The surface that the binder covered was made of one long helix and a neighbouring strand, with their adjoining loops, on a predicted nuclease of the RNase H fold, HicB family, from Gammaproteobacteria. It mixed many acidic side chains with threonines and nonpolar residues. The binder was an 83-residue minibinder that met it mainly through strands and loops. Every structure and outcome here was computed, and none was confirmed by experiment.

Target sequence: MNAQDYGITVRRVIEEGEPCFEARVRELPDVVEYADTFEEAYELAIDTIETTAEALAEQGRAMPGPQPPADDFSGRITLRVPKTLHRALAHLAEDEGVSLNQHIVTVLSYCQNAPYGAGTPES

Starting binder sequence: PSAAELRAIAERGVERLMRERGLSRREAIRVFFANPDNLEGGFEPLAAGKRFHNREVFIPRNPEALLIIIMSKRGFVLIRFPQ

This is the structural model for those sequences.
């Protein structure tokens, strides 16, 4: 196990009115470390990962392994839209004989590639 | 309870021990987690042996509790594991 393979993030935060650095570990969401510098926070996160692994091993338990991030862009998006928009999109998809998802993808792809300032072309 | 809720309970208990008994934060953490009336029937230090980076680790007396406490520079880390 290499602790550097875990999803460690460090960010500057304000804690009780004082700036410091917060380290978190994606695979171990309960782990939070605070330090005065970025390097200290990162090193504490590394140390905590290694300590956790050792403690679990001594108890005969497995540690969650590092999960390298999948591509940061899975292609999955979750949206909440007004009911009237949802209905309109569903009717258009039905009229075109495609799934709602496929229709939405088509519309988004067209709008992404449309010239700036131009209206949506007619079908 | 979530790990965040357990941590908040522990932080309040630690601060009370510091205030009422004059303990340092590190000693208050040890006293809080050792007390079986506080969380999970109490915690014990992981047996002496190879201490990784000289960190103190506490494990629950209840073997079904899936928690680990690690002494940190500014307090403690409480980690709850699934299953």

The first step made the replacements L66Y/I68Q/R80Y. In the binder's third strand, L66 grazed target R61 and I68 rested on target L56, while in the fourth strand R80 made a backbone hydrogen bond to target D30. The predicted verdict was a large loss. No reliable bound arrangement emerged. Putting polar glutamine against a leucine may have spoiled a nonpolar contact, but either bulky tyrosine could also have been responsible.

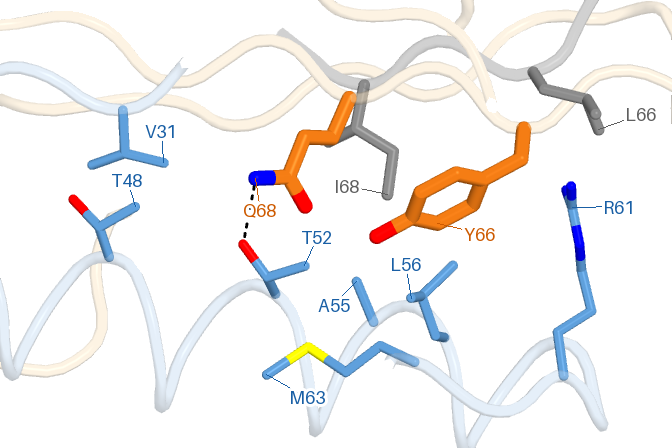
I68Q and L66Y near target A55, L56 and R61, with old side chains in gray, new ones in orange and target residues in blue. Dashes in these pictures mark polar contacts in a single prediction; the text follows the consensus of the predictions, so the two can differ.

Again from the starting design came V57L/L78S/F81E. Binder V57, in the second strand, lay lightly against target T51 and A55. In the fourth strand, L78 just reached target D30, and F81 pressed on target T52 and L56. With these replacements, engagement was expected to be severely impaired. The binder could not be placed with confidence. A carboxylate is costly to bury where an aromatic ring had covered a leucine, which made F81E a plausible, though unisolated, cause.

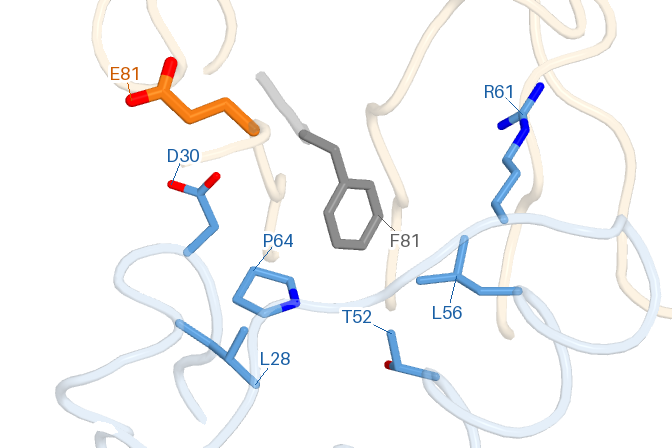
F81E among target L28, T52, L56 and P64.

The next step, F52G, removed a binder loop's aromatic ring from its place against target T51 and E54. For this variant, the computed strength of binding stayed about the same. Glycine made no lasting contact, and elsewhere binder S72 lost its hydrogen bond to target E33 and binder R74 its salt bridge to target D36. The contacts did not explain why this cost so little. The starting design was kept.

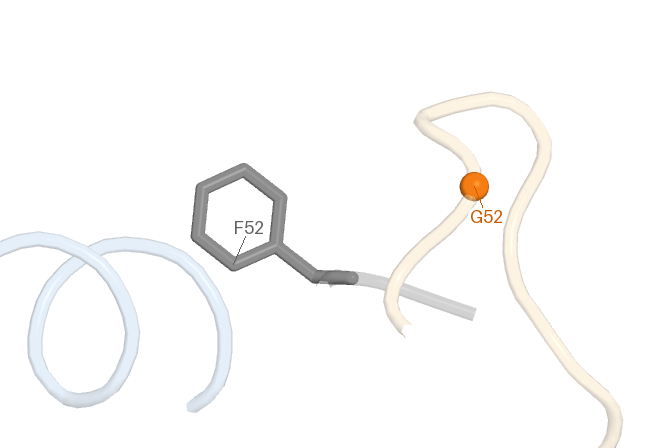
F52G, with the old binder laid onto the new pose and no target residue near enough to draw.

S72N/K73H/L78N altered two binder loop residues, S72, hydrogen-bonded to target E33, and K73, paired with target E40, along with L78 at the fringe of target D30. According to the prediction, this made the binder far worse at holding the target. There was no trustworthy complex to inspect. Histidine is mostly uncharged at neutral pH and probably stood in poorly for lysine beside an acid, though the other replacements may have contributed.

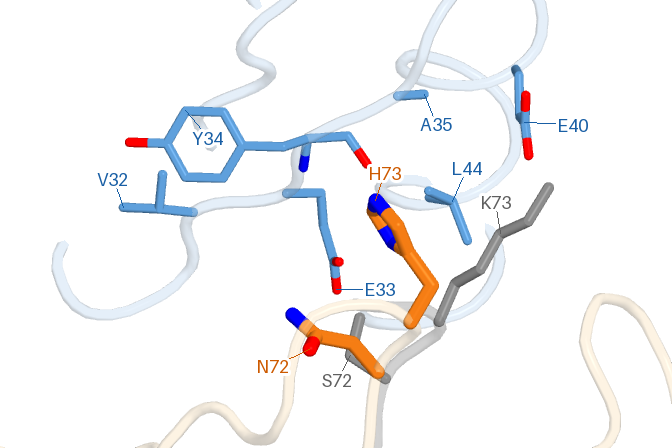
K73H and S72N near target E33, Y34 and E40.

I59N changed a second-strand residue that only brushed target Q59. Predicted binding suffered badly, and the binder found no convincing position on the target. So faint a contact did not explain the loss. Isoleucine favors strands much more than asparagine does, so the replacement may have unsettled the binder's own sheet.

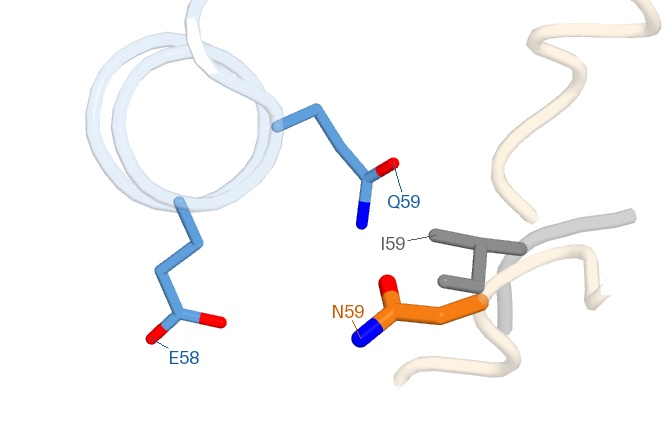
I59N beside target E58 and Q59.

I79Q came next, at a fourth-strand position where isoleucine lay against target D30, V31 and T52. The computed verdict was a large gain. Glutamine kept the packing against target D30 and V31 and added a hydrogen bond to target T52, while binder K73 settled against target E40. The likely reason was that an amide could satisfy the threonine hydroxyl, which a hydrocarbon could only cover. This variant became the best design so far.

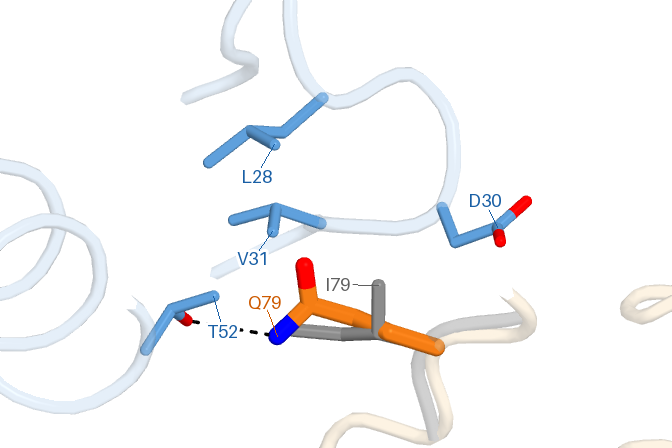
I79Q among target L28, D30, V31 and T52.

On that background, A4E/R55K/Q79I changed A4, in the binder's first helix and without a regular partner, and reverted Q79, the partner of target T52. It also replaced R55, which reached from the second strand to form salt bridges with target E33 and D47 and a hydrogen bond with target T48. Once the binder took on these changes, its modelled engagement was greatly impaired. No dependable complex was obtained. Lysine keeps arginine's charge but cannot span partners as its broad guanidinium group does, which may have compounded the loss of glutamine.

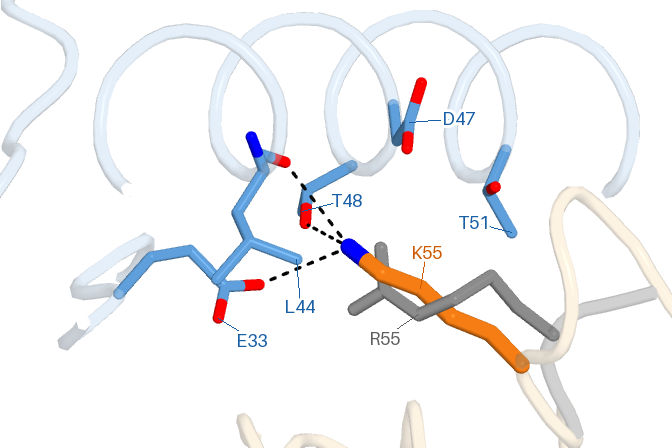
R55K facing target E33, D47 and T48.

L46K/R55L/I59V replaced the same arginine, together with first-strand L46, which lay on target A55 and E58, and I59, now resting on target Q59. For this variant, predicted binding strength shrank. The binder shifted, with K46 retaining leucine's partners and V59 touching target A55 and Q59. Binder L55 sat against target D47 and T48 without arginine's polar bonds. Their loss was a likely cause, although the step did not separate the replacements.

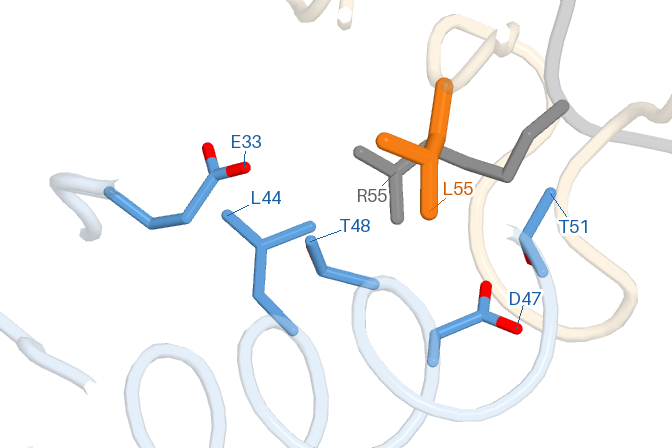
R55L facing target E33, D47 and T48.

A48H enlarged a first-strand residue that scarcely reached target E54. By the prediction, the binder was no better or worse at holding the target. Histidine leaned on target E58, but binder I59 lost its packing with target Q59, as did binder F81 with target P64. These changes may have cancelled out, and A48H was not kept.

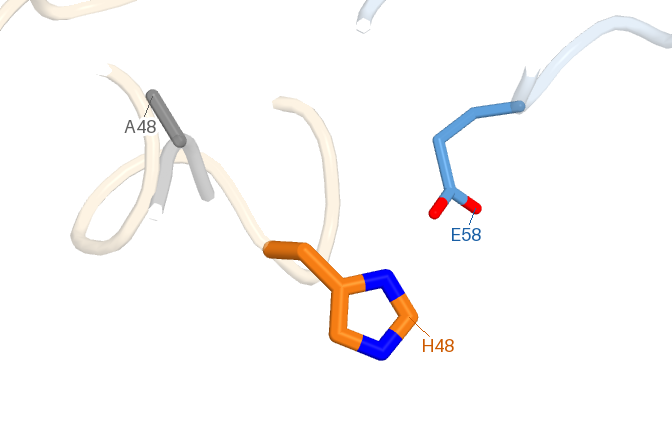
A48H near target E58, with the old binder laid onto the new pose.

F52G/P63E/Q83N changed three loop positions of the binder. F52 now lay against target E50 and E54, P63 skimmed target R61, and Q83 had no consistent contact. With this combination, predicted binding improved. G52 made a backbone hydrogen bond to target E54, and its neighbour R51 packed against target E54 and E58, forming a salt bridge with the latter. Binder L46 left target A55 and E58, while E63 found no stable partner and N83 only grazed target R61.

Glycine's flexibility may have let the loop fit the target helix differently. Yet F52G alone had been neutral in the starting design, so the credit belonged to the set. All three replacements joined I79Q in the best design so far.

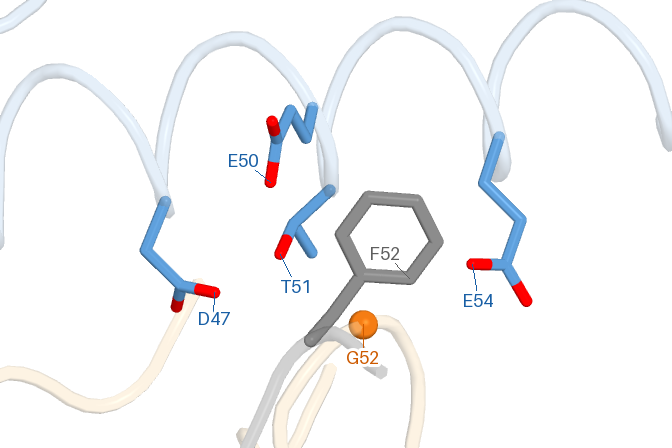
F52G beside target D47, E50, T51 and E54.

L66E put an acid in the third strand, where leucine now packed against target Q59 and R61. The verdict from the calculation was a heavy loss. Glutamate hardly touched target R61 and formed no salt bridge with it. Binder R51 traded its salt bridge with target E58 for one with target E54, and G52 lost its backbone bond. Leucine's packing was apparently worth more than an opposite charge placed near the arginine.

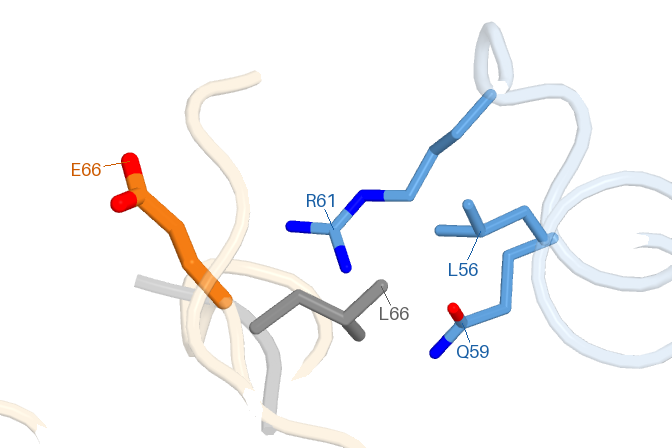
L66E near target L56, Q59 and R61.

Q79V shortened the binder residue that lay on target D30 and V31 and hydrogen-bonded to target T52. With valine there, engagement was predicted to be sharply impaired. Of those contacts, only the one with target V31 survived, and the bonds from binder R51 and G52 to the target helix disappeared too. Valine seemed to lack both the reach and the polar group that this site favored.

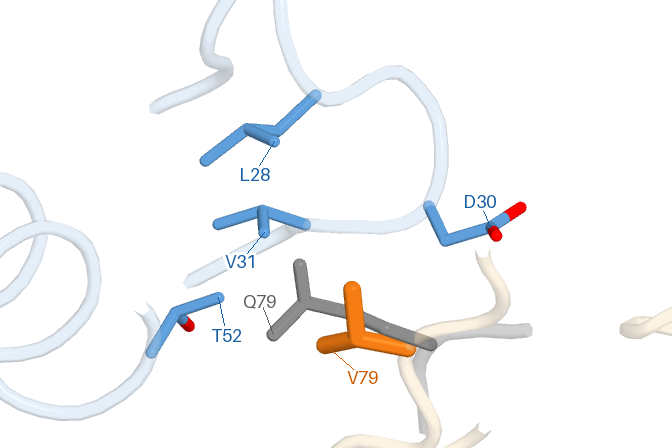
Q79V among target L28, D30, V31 and T52.

I59M replaced the isoleucine that by now rested on target A55 and Q59. The modelled strength of binding persisted at about the same level. Methionine kept the contact with target A55, while binder L46 picked up target Q59. Set beside the asparagine result, this suggested that nonpolar character mattered here more than exact shape. Isoleucine was retained.

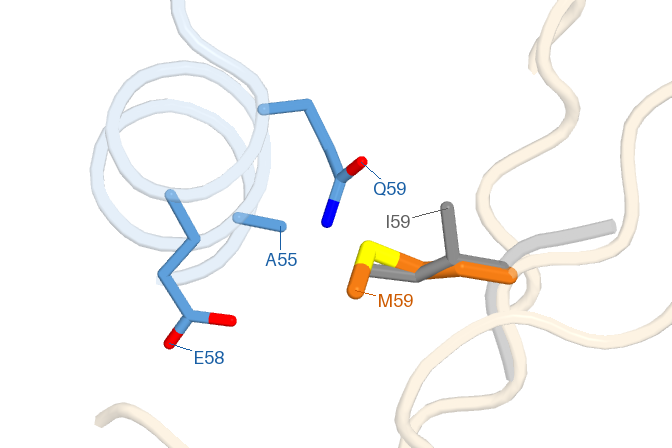
I59M beside target A55, E58 and Q59.

L78Q made a fourth-strand residue polar where it had only glancing contact with target D30. According to the prediction, the binder held the target about as well as before. Glutamine stayed just as peripheral, which probably explained the tolerance, and it was not carried forward. The result hinted that the earlier losses involving L78S and L78N owed more to the accompanying replacements.

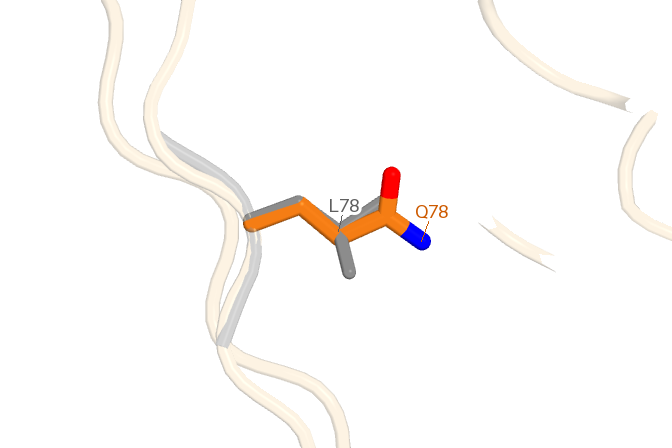
L78Q, with no target residue close enough to be drawn.

Q79I, now on its own, restored the original isoleucine in place of the glutamine contacting target D30, V31 and T52. Computed binding suffered greatly. Isoleucine packed against all three but could not hydrogen-bond to the threonine, and binder R51 and G52 again lost their bonds to target E58 and E54. Because local packing survived, this reversal strengthened the inference that glutamine's polar tip was what mattered.

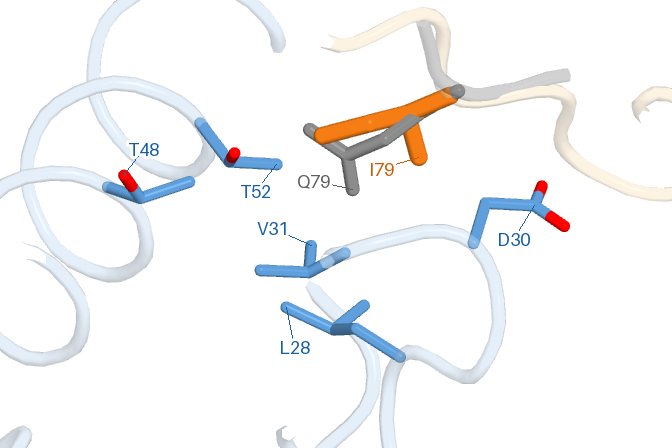
Q79I among target D30, V31, T48 and T52.

R51K/L66R/S72H changed the binder's arginine paired with target E58, its leucine against target Q59 and R61, and its serine bonded to target E33. The predicted verdict was a steep loss. K51 touched target E54 but made no salt bridge, R66 brought a positive charge close to target R61, and H72 merely brushed target V32 and E33. Binder G52 and H53 also lost backbone hydrogen bonds. Charge repulsion and the missing polar bonds could each have contributed.

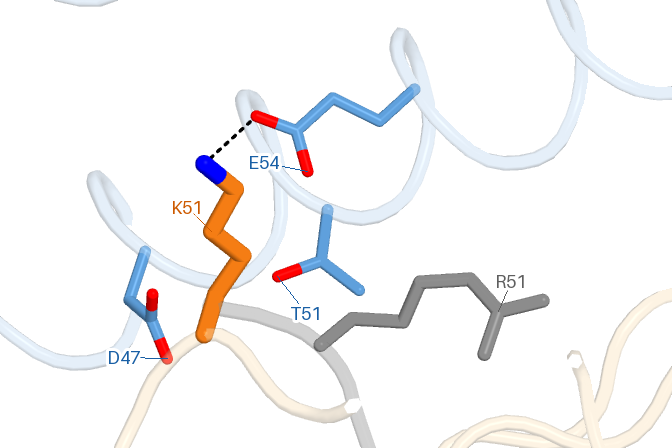
R51K near target D47, T51 and E54, with the old binder laid onto the new pose.

K73G removed the loop lysine that formed salt bridges with target D36 and E40. Without it, the binder's engagement was expected to be impaired. Glycine held no persistent contact, and binder R55 lost its packing against target D47. The simplest reading was that this acidic patch favored a long, positively charged partner, though a looser loop may also have played a part.

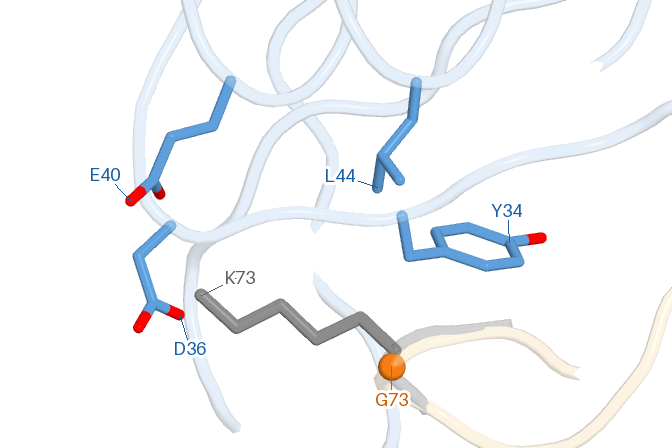
K73G near target Y34, D36 and E40.

The best design overall carried F52G/P63E/I79Q/Q83N. It was predicted to bind far better than the starting design, with a confidently modelled interface.

Final binder sequence: PSAAELRAIAERGVERLMRERGLSRREAIRVFFANPDNLEGGFEPLAAGKRGHNREVFIPRNEEALLIIIMSKRGFVLQRFPN

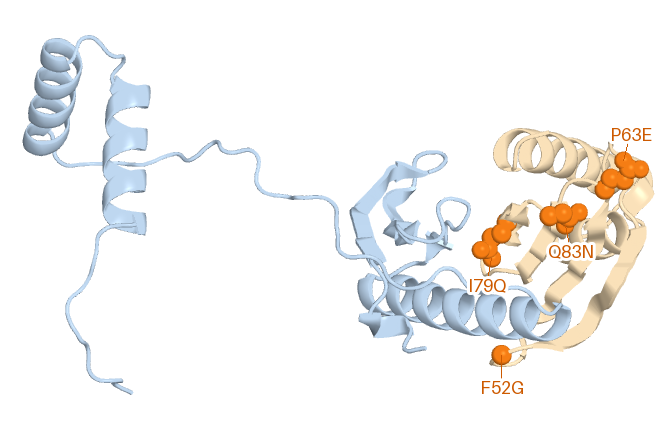
The whole final complex, with the target in pale blue, the binder in pale orange and the side chains that differ from the start as orange spheres.

Against this target, the predictions most clearly favored glutamine at binder position 79, long enough to pack against target D30 and V31 and able to hydrogen-bond to target T52. They also favored positive side chains facing the target's acids: K73 for target D36 and E40 and, on evidence from combined replacements only, R55 for target E33 and D47 and R51 for target E58. Binder G52, which gained only in company with E63 and N83, offered a backbone bond to target E54, and the small S72 supplied a hydrogen bond to target E33.

Around target A55, L56, Q59 and R61, the predictions favored nonpolar binder residues: isoleucine or methionine at 59, leucine at 66 and, less certainly, I68 and F81. Binder positions 48 and 78 each tolerated a replacement without benefit. The predictions argued against isoleucine or valine at 79, asparagine at 59, a charge at 66, and stripping away the basic side chains that met the target's acidic surface.